Side-chain changes in a minibinder for a Gnk2-homologous domain

The site on this Gnk2-homologous domain-containing protein poses a problem of mixed chemistry. One helical binder has to cover a largely hydrophobic helix as well as strands and loops where aromatic and aliphatic side chains lie among charges and backbone polar groups. All structures here are computed, and every statement about binding rests on a prediction, not a measurement.

Target sequence: MGKTIHQLQIFLQTNVTNMPYSNYLAISSVFFFLFSSSFFFSTKATPIYTSHVCTDSTKNQPNTTFQTNLNLLLSSLSSLSSNATEPTQFYKTTIATETPNPVKGLFLCRGDTLASACYDCVTTAATDLKRWCPVQKEAIIWYDVCMVRYSNHYLNNIVPKLRM

Starting binder, 88 residues: MTPKEYKEKLQEAVEIIKEYLEENKDYLKPSSLFFYQARVDNRQEQIDSVDPDNEENYPELQQIQQFLQRIFSNVQAEIAAGKAAAAQ

This is the structural model for those sequences.
Amino acid sequence: MGKTIHQLQIFLQTNVTNMPYSNYLAISSVFFFLFSSSFFFSTKATPIYTSHVCTDSTKNQPNTTFQTNLNLLLSSLSSLSSNATEPTQFYKTTIATETPNPVKGLFLCRGDTLASACYDCVTTAATDLKRWCPVQKEAIIWYDVCMVRYSNHYLNNIVPKLRM
Amino acid sequence: MTPKEYKEKLQEAVEIIKEYLEENKDYLKPSSLFFYQARVDNRQEQIDSVDPDNEENYPELQQIQQFLQRIFSNVQAEIAAGKAAAAQ
């Protein structure tokens, strides 16, 4: 390997543009300081959104039964993510299995996350998916600590090549 | 550096992170391994989409670097925790 981990670490921490890394950190530090002097810090981790894909079915035909089943699916994923014993990794479930409008879904949390952080992330994802993909029967959303995906088809791959 | 040089450096970073994940996968929880591999693949696709001859793409290259920095920081922390657990 022509590059080492040490060289990578130096590069990723280096400010490559005219916006120095120290200015970026200083801006973040000032923002943090200003909020601590004016507001109480939240003890809940806020998931950091990174990307989403609403699968563009060009025939957007609203389906109230599918939306009801999707709401049940997303609520179920949120509940499963809060399970005190082993809630934090991967869960797949299906709503309305033997009906005309099934919906399948899954979540994946990083294995190093607390159950509360996984729950907050999956719950936020559920809200954002309803808002950002209001008519799509397939979608995926990514945060820094979790992902949530649903489909009206089989979920054969946990992590598909669904991206913009 | 130029956008072309920057893109090449980001490409090298992705390759090093992928190799690091593979070399240390036994110290990661399975869901974390899948998660990090997926996030790195997302960054690879983002890198591939950037036109290296256009200086207006500099902010997108900066965004890719920020994501890779966060990914790598999280990967290193979890691998260190996994190594510590294995030593017990």
């Amino acid at each position: 390997m022509g590059k080492t981990i040490h060289q990578l670490q130096i590069f990723l921490q280096t400010n490559v543009t005219n916006m120095p890394y120290s200015n970026y950190l200083a801006i973040s530090s000032v923002f943090f300081f200003l909020f601590s002097s004016s507001f109480f810090f939240s003890t809940k981790a806020t998931p950091i959104y990174t990307s989403h894909v609403c699968t563009d079915s060009t025939k957007n035909q609203p389906n109230t039964t599918f939306q009801t089943n999707l709401n049940l699916l997303l609520s179920s994923l949120s509940s499963l993510s809060s399970n005190a014993t082993e809630p934090t990794q991967f869960y797949k479930t299906t709503i309305a299995t033997e009906t005309p409008n099934p919906v399948k879904g899954l979540f994946l949390c990083r294995g190093d996350t607390l159950a509360s952080a996984c729950y907050d992330c999956v719950t936020t994802a559920a809200t954002d998916l309803k808002r950002w993909c209001p008519v799509q029967k397939e979608a995926i959303i990514w945060y820094d600590v979790c992902m949530v995906r649903y489909s009206n088809h089989y979920l054969n791959n946990i992590v598909p090549k669904l991206r913009m | 550096m130029t956008p072309k040089e920057y893109k090449e450096k980001l490409q090298e970073a992705v390759e090093i992170i992928k190799e690091y994940l593979e070399e240390n996968k036994d110290y990661l929880k399975p869901s974390s391994l899948f998660f990090y591999q997926a996030r790195v693949d997302n960054r690879q696709e983002q890198i591939d989409s950037v036109d290296p001859d256009n200086e207006e793409n500099y902010p997108e290259l900066q965004q890719i670097q920020q994501f890779l920095q966060r990914i790598f920081s999280n990967v290193q922390a979890e691998i260190a925790a996994g190594k510590a657990a294995a030593a017990q």

Each candidate is built from and compared with the baseline, the best design so far. Mutations are always in the binder.

1. E12→S/E78→Q. E12, in helix 1, has no steady target contact; E78, in helix 3, lies against the like-charged target D112. The substitutions reduce predicted affinity. Q78 hydrogen-bonds to D112 and S12 stays out of contact, but the binder loses contacts with target C109 and V159. Removing the apparent repulsion is not enough to improve this pair.

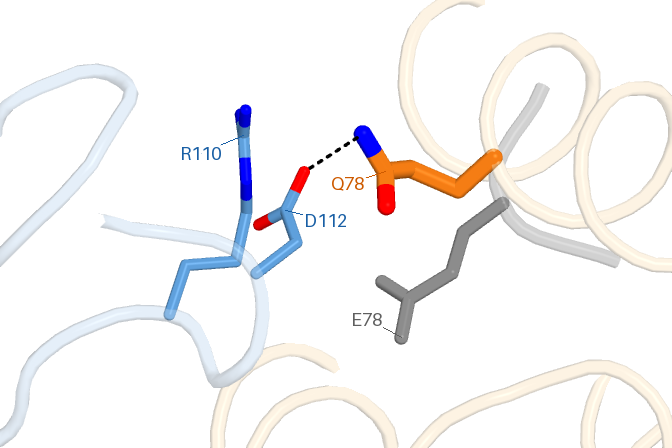
E78→Q beside target R110 and D112, with the old side chain gray, the new one orange and target residues blue. Each close-up shows one of several predicted models, with close polar atoms joined by dashes; the text goes by what most predictions agree on, which may be fewer bonds.

2. F35→I/F72→E. F35, in helix 2, sits among target L108, R110, W142 and D144 to C146; F72, in helix 3, covers target I5, L8, Q9 and L12. Given these mutations, the binder is predicted to bind far worse. No reliable complex emerges. Shrinking one hydrophobic anchor and charging another could each be costly.

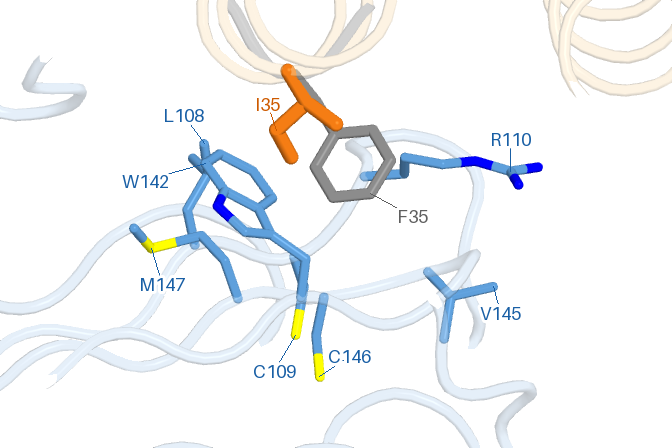
F35→I, laid onto the earlier pose, among target L108, R110, W142 and C146.

3. L10→F/R39→P. L10, in helix 1, touches target F11; R39, in helix 2, hydrogen-bonds to target T50 and rests on W142. The change seems to hurt predicted binding, and the binder's placement becomes uncertain. Proline may disrupt helix 2, although the larger F10 could also contribute.

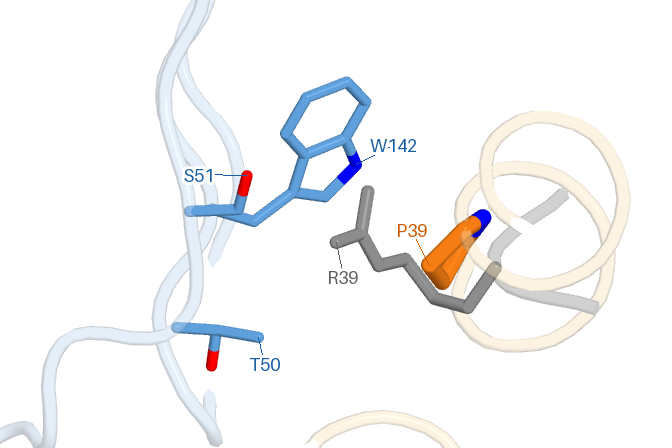
R39→P near target T50, S51 and W142.

4. E45→F/R70→K. E45, in helix 2, only grazes target K161, as R70, in helix 3, does target I48. The predicted effect on the binder's hold is a loosening. No dependable pose is found, and such marginal starting contacts do not explain the loss.

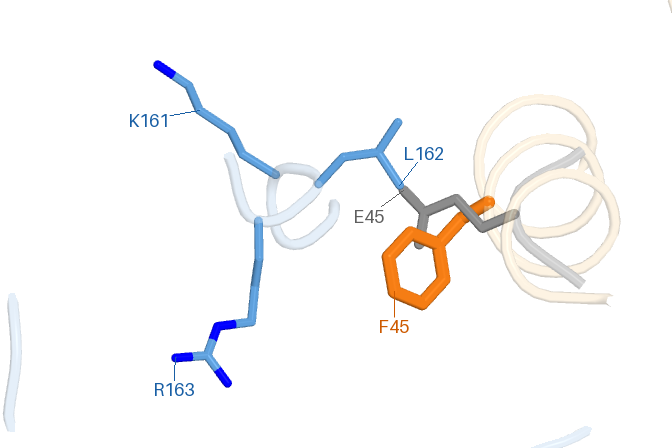
E45→F near target K161, L162 and R163.

5. F67→L/Q69→L. Both are in helix 3, with F67 against target T50 and Q69 against target L12. These mutations leave predicted affinity about as it is. L67 retains T50, and L69 reaches target Q13 and F32 as well as L12. Lost contacts with target V159 and Q9 may offset the added packing.

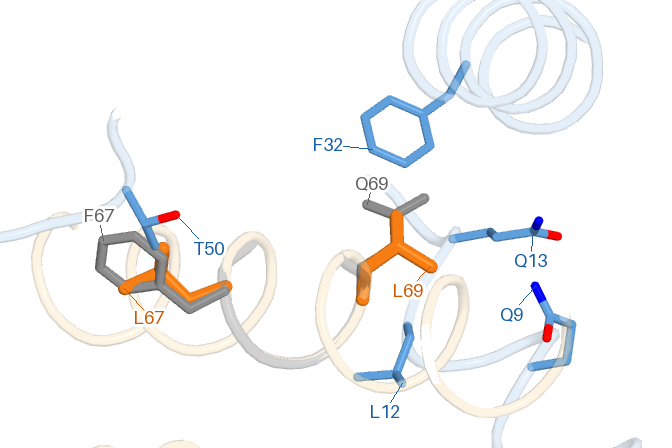
Q69→L and F67→L near target L12, Q13, F32 and T50, with the old binder laid onto the new pose.

6. K9→M. K9, in helix 1, lies against target F11. This candidate is predicted to bind far more loosely, and it has no trustworthy pose. Methionine could supply similar nonpolar contact, so the lysine's charge may matter, perhaps through attraction to the aromatic ring.

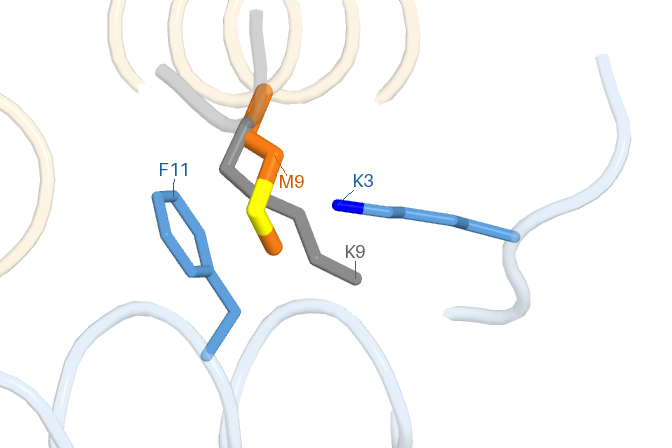
K9→M near target K3 and F11.

7. A38→V/E78→Q. A38, in helix 2, touches target W142 and V159, while E78 adjoins target D112. The substitutions sharply reduce predicted affinity, leaving the complex poorly defined. Candidate 1 also contains Q78 and suffers less, which suggests, without isolating the cause, that branched valine fits badly here.

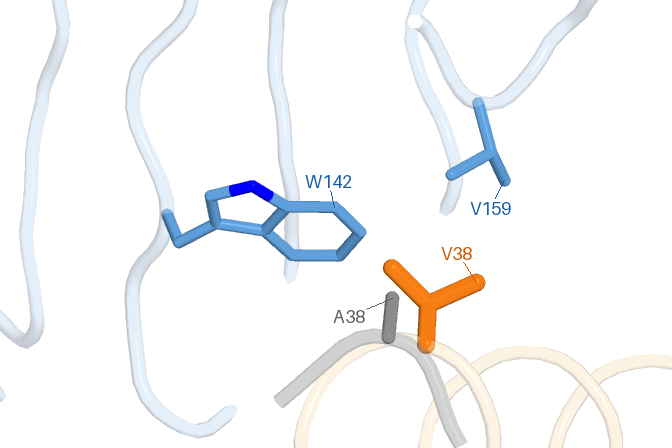
A38→V beside target W142 and V159.

8. Q69→N. Q69 contacts target L12 from helix 3. With this mutation, the binder is predicted to bind better. N69 touches the same leucine, so the contacts offer no clear explanation; the shorter amide may simply fit more easily. The baseline now carries N69.

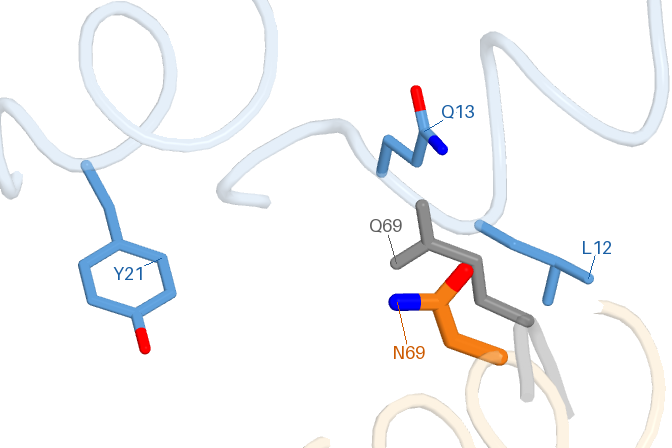
Q69→N near target L12, Q13 and Y21.

9. R39→E/F72→W. In the baseline, R39 rests on target W142, and F72 covers target I5, L8, Q9 and L12. The change seems to do little to predicted binding. E39 keeps W142, and W72 keeps the hydrophobic contacts while hydrogen-bonding to Q9. Further polar links to target S51, K161 and T50 bring no net gain. Together, the positions apparently tolerate a reversed charge and a larger ring.

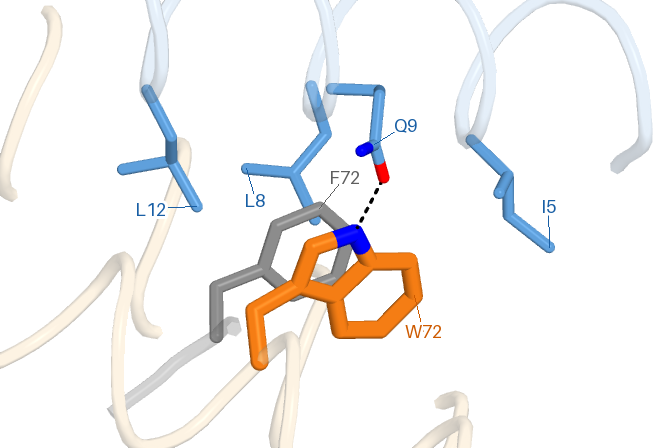
F72→W against target I5, L8, Q9 and L12.

10. F35→Y. F35 occupies the pocket formed by target L108, R110, W142 and D144 to C146. The predicted hold becomes far looser, with no credible pose. Only a hydroxyl is added, so the pocket probably lacks room or a hydrogen-bond partner for it.

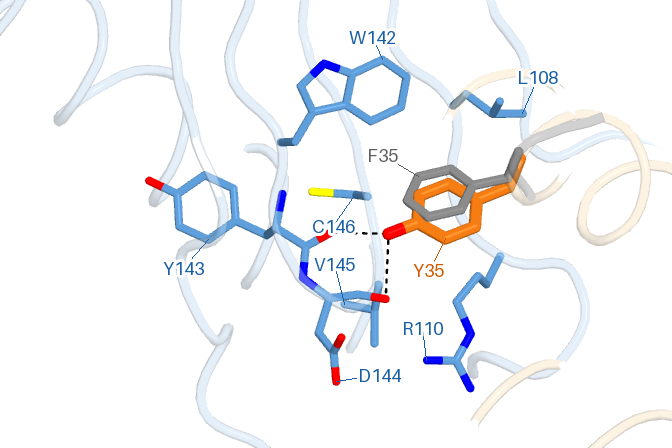
F35→Y among target L108, R110, W142 and Y143 to C146.

11. R39→H/F72→L. The old residues again contact target W142 and the target helix from I5 to L12, respectively. These mutations improve predicted affinity. H39 touches T50 and W142 and hydrogen-bonds to the Y143 backbone; L72 keeps L8, Q9 and L12. Binder N42 and R43 gain bonds to target S51, while binder S31 trades its backbone partners for target P87. The smaller side chains may let the helices settle better, though neither can be credited alone. Both join the baseline.

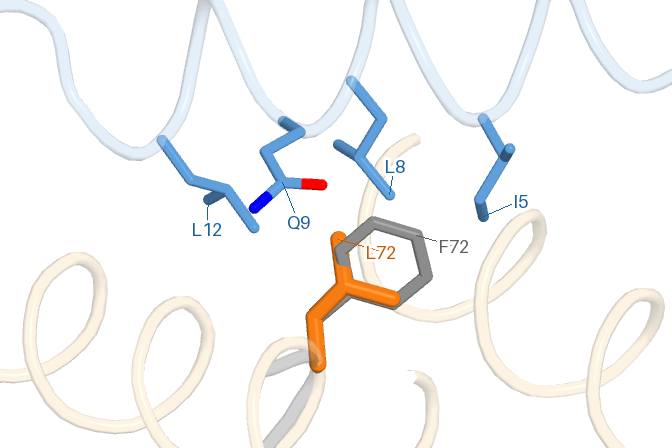
F72→L against target I5, L8, Q9 and L12, with the old binder laid onto the new pose.

12. I16→L/Y36→M. I16, in helix 1, touches target T4 and L8; Y36, in helix 2, lies along target R110 and hydrogen-bonds to it. This candidate is predicted to bind more loosely. L16 retains only L8, and M36 touches R110 without the hydrogen bond. Those losses, with others at target G111 and P87, plausibly account for the decline.

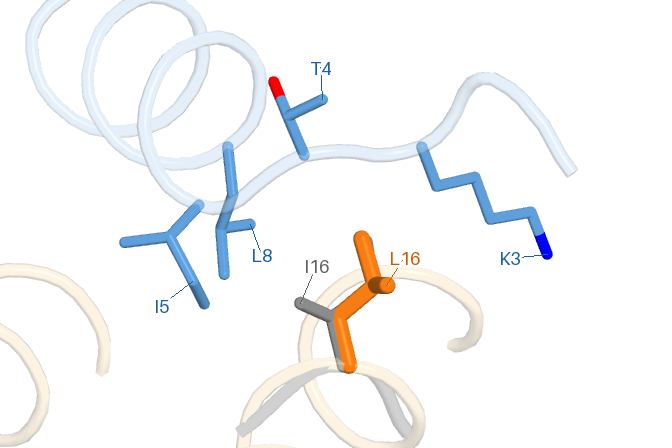
I16→L near target T4, I5 and L8.

13. S31→E/R43→L. From helix 2, S31 hydrogen-bonds to the target P87 backbone and R43 to target S51. The substitutions reduce predicted affinity. E31 merely touches target G111, L43 has no steady contact, and binder S32, Y36 and H39 also lose hydrogen bonds. Replacing two donors probably unsettles the polar network along this helix.

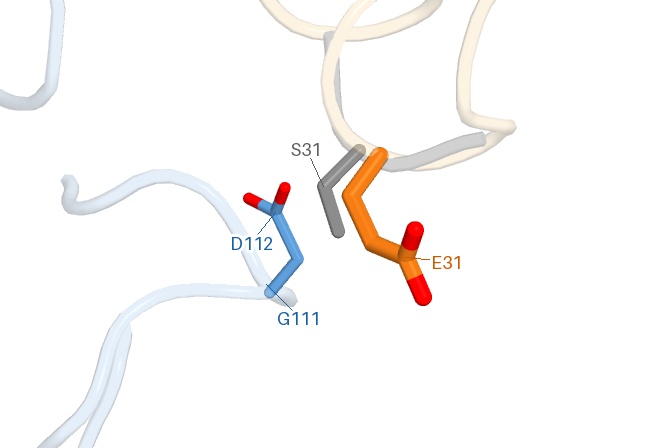
S31→E near target G111 and D112, with the old binder laid onto the new pose.

14. Q66→S/N69→E. In helix 3, Q66 brushes target F32 and S36, and N69 contacts target L12. Given these mutations, the binder is expected to bind about the same. S66 has no steady contact, E69 touches L12 and Q13, and binder S31 switches from target P87 to G111. This edge of the interface appears able to accept a charge.

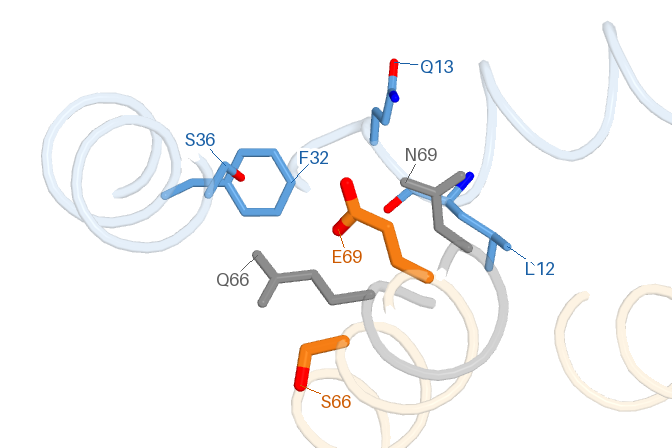
N69→E and Q66→S near target L12, Q13, F32 and S36.

15. E45→Q. E45, in helix 2, rests against target L162. The change seems to do nothing appreciable to predicted binding. Q45 only skims target P160, suggesting that neither the charge nor the L162 contact contributes much in this baseline.

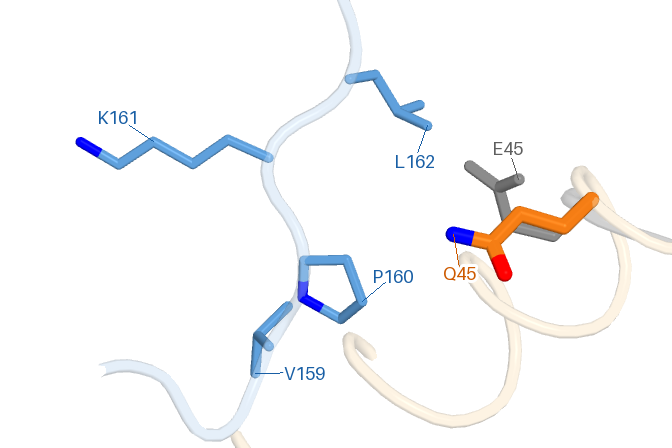
E45→Q near target V159, P160, K161 and L162.

16. F67→T/R70→K. In helix 3, F67 touches target T50, and R70 lies against target F39 and I48. The predicted hold becomes far tighter. T67 retains T50, K70 hydrogen-bonds to the target Y49 backbone, and binder E45 engages target K161 and L162, although some helix 2 packing is lost. Less bulk may allow a better approach to this strand. K70 also occurs in the weaker candidate 4, so its value may depend on context. Both mutations enter the baseline.

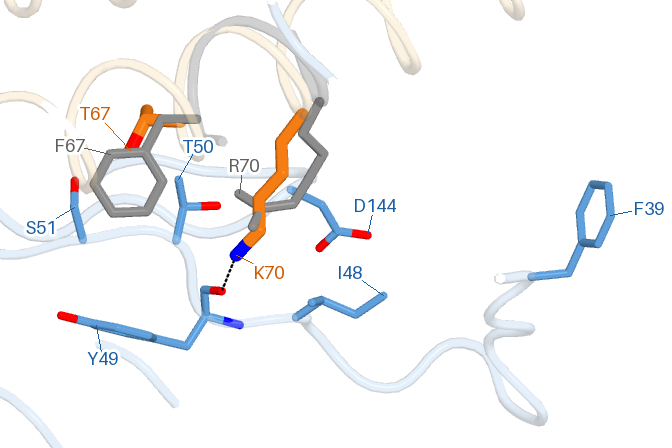
R70→K and F67→T near target F39, I48, Y49 and T50.

17. A38→I/N42→G. In helix 2, A38 lightly touches target L108, W142, I158 and V159; N42 hydrogen-bonds to W142 and contacts both it and V159. These mutations greatly weaken predicted affinity. I38 presses against L108 and I158, G42 loses the hydrogen bond and most contact, and binder F35 trades W142 for target D144 and M147. As in candidate 7, a branched residue at 38 may crowd the site, and glycine may also destabilize the helix.

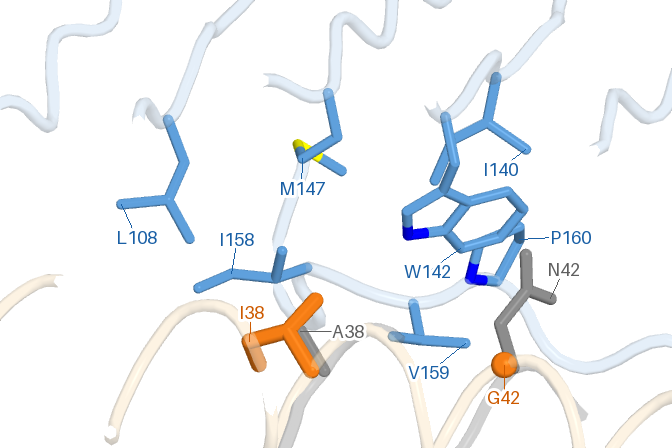
A38→I and N42→G among target L108, W142, I158 and V159.

The best design is candidate 16, carrying R39→H/F67→T/Q69→N/R70→K/F72→L. It is predicted to bind far better than the start, with a confidently modelled interface.

Final sequence: MTPKEYKEKLQEAVEIIKEYLEENKDYLKPSSLFFYQAHVDNRQEQIDSVDPDNEENYPELQQIQQTLNKILSNVQAEIAAGKAAAAQ

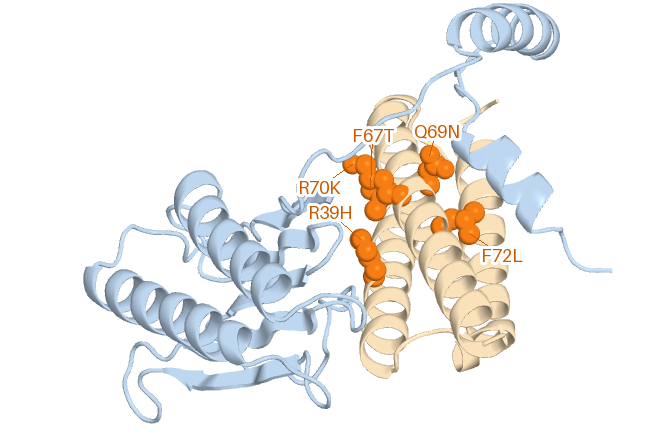
The final complex, with the target pale blue, the binder pale orange and side chains that differ from the start as orange spheres.

The predictions favor a binder that covers both hydrophobic regions. The pocket around target L108, R110 and W142 prefers phenylalanine at binder position 35. The target helix takes a nonpolar residue at 72, leucine in the best design, with I16 against target L8 and K9 and L10 against target F11. Around these, the favored binder residues are small at 38, compact and polar at 39, 67 and 69 (histidine, threonine and asparagine), and able to hydrogen-bond at 31, 36, 42, 43 and 70. Positions 45 and 66 appear more permissive.

The clearest changes to avoid are tyrosine at 35 and methionine at 9. On evidence from paired mutations only, the predictions also disfavor isoleucine at 35, branched residues at 38, proline or glycine within helix 2, a charge at 72, and removal of the donors facing target R110, P87 and S51.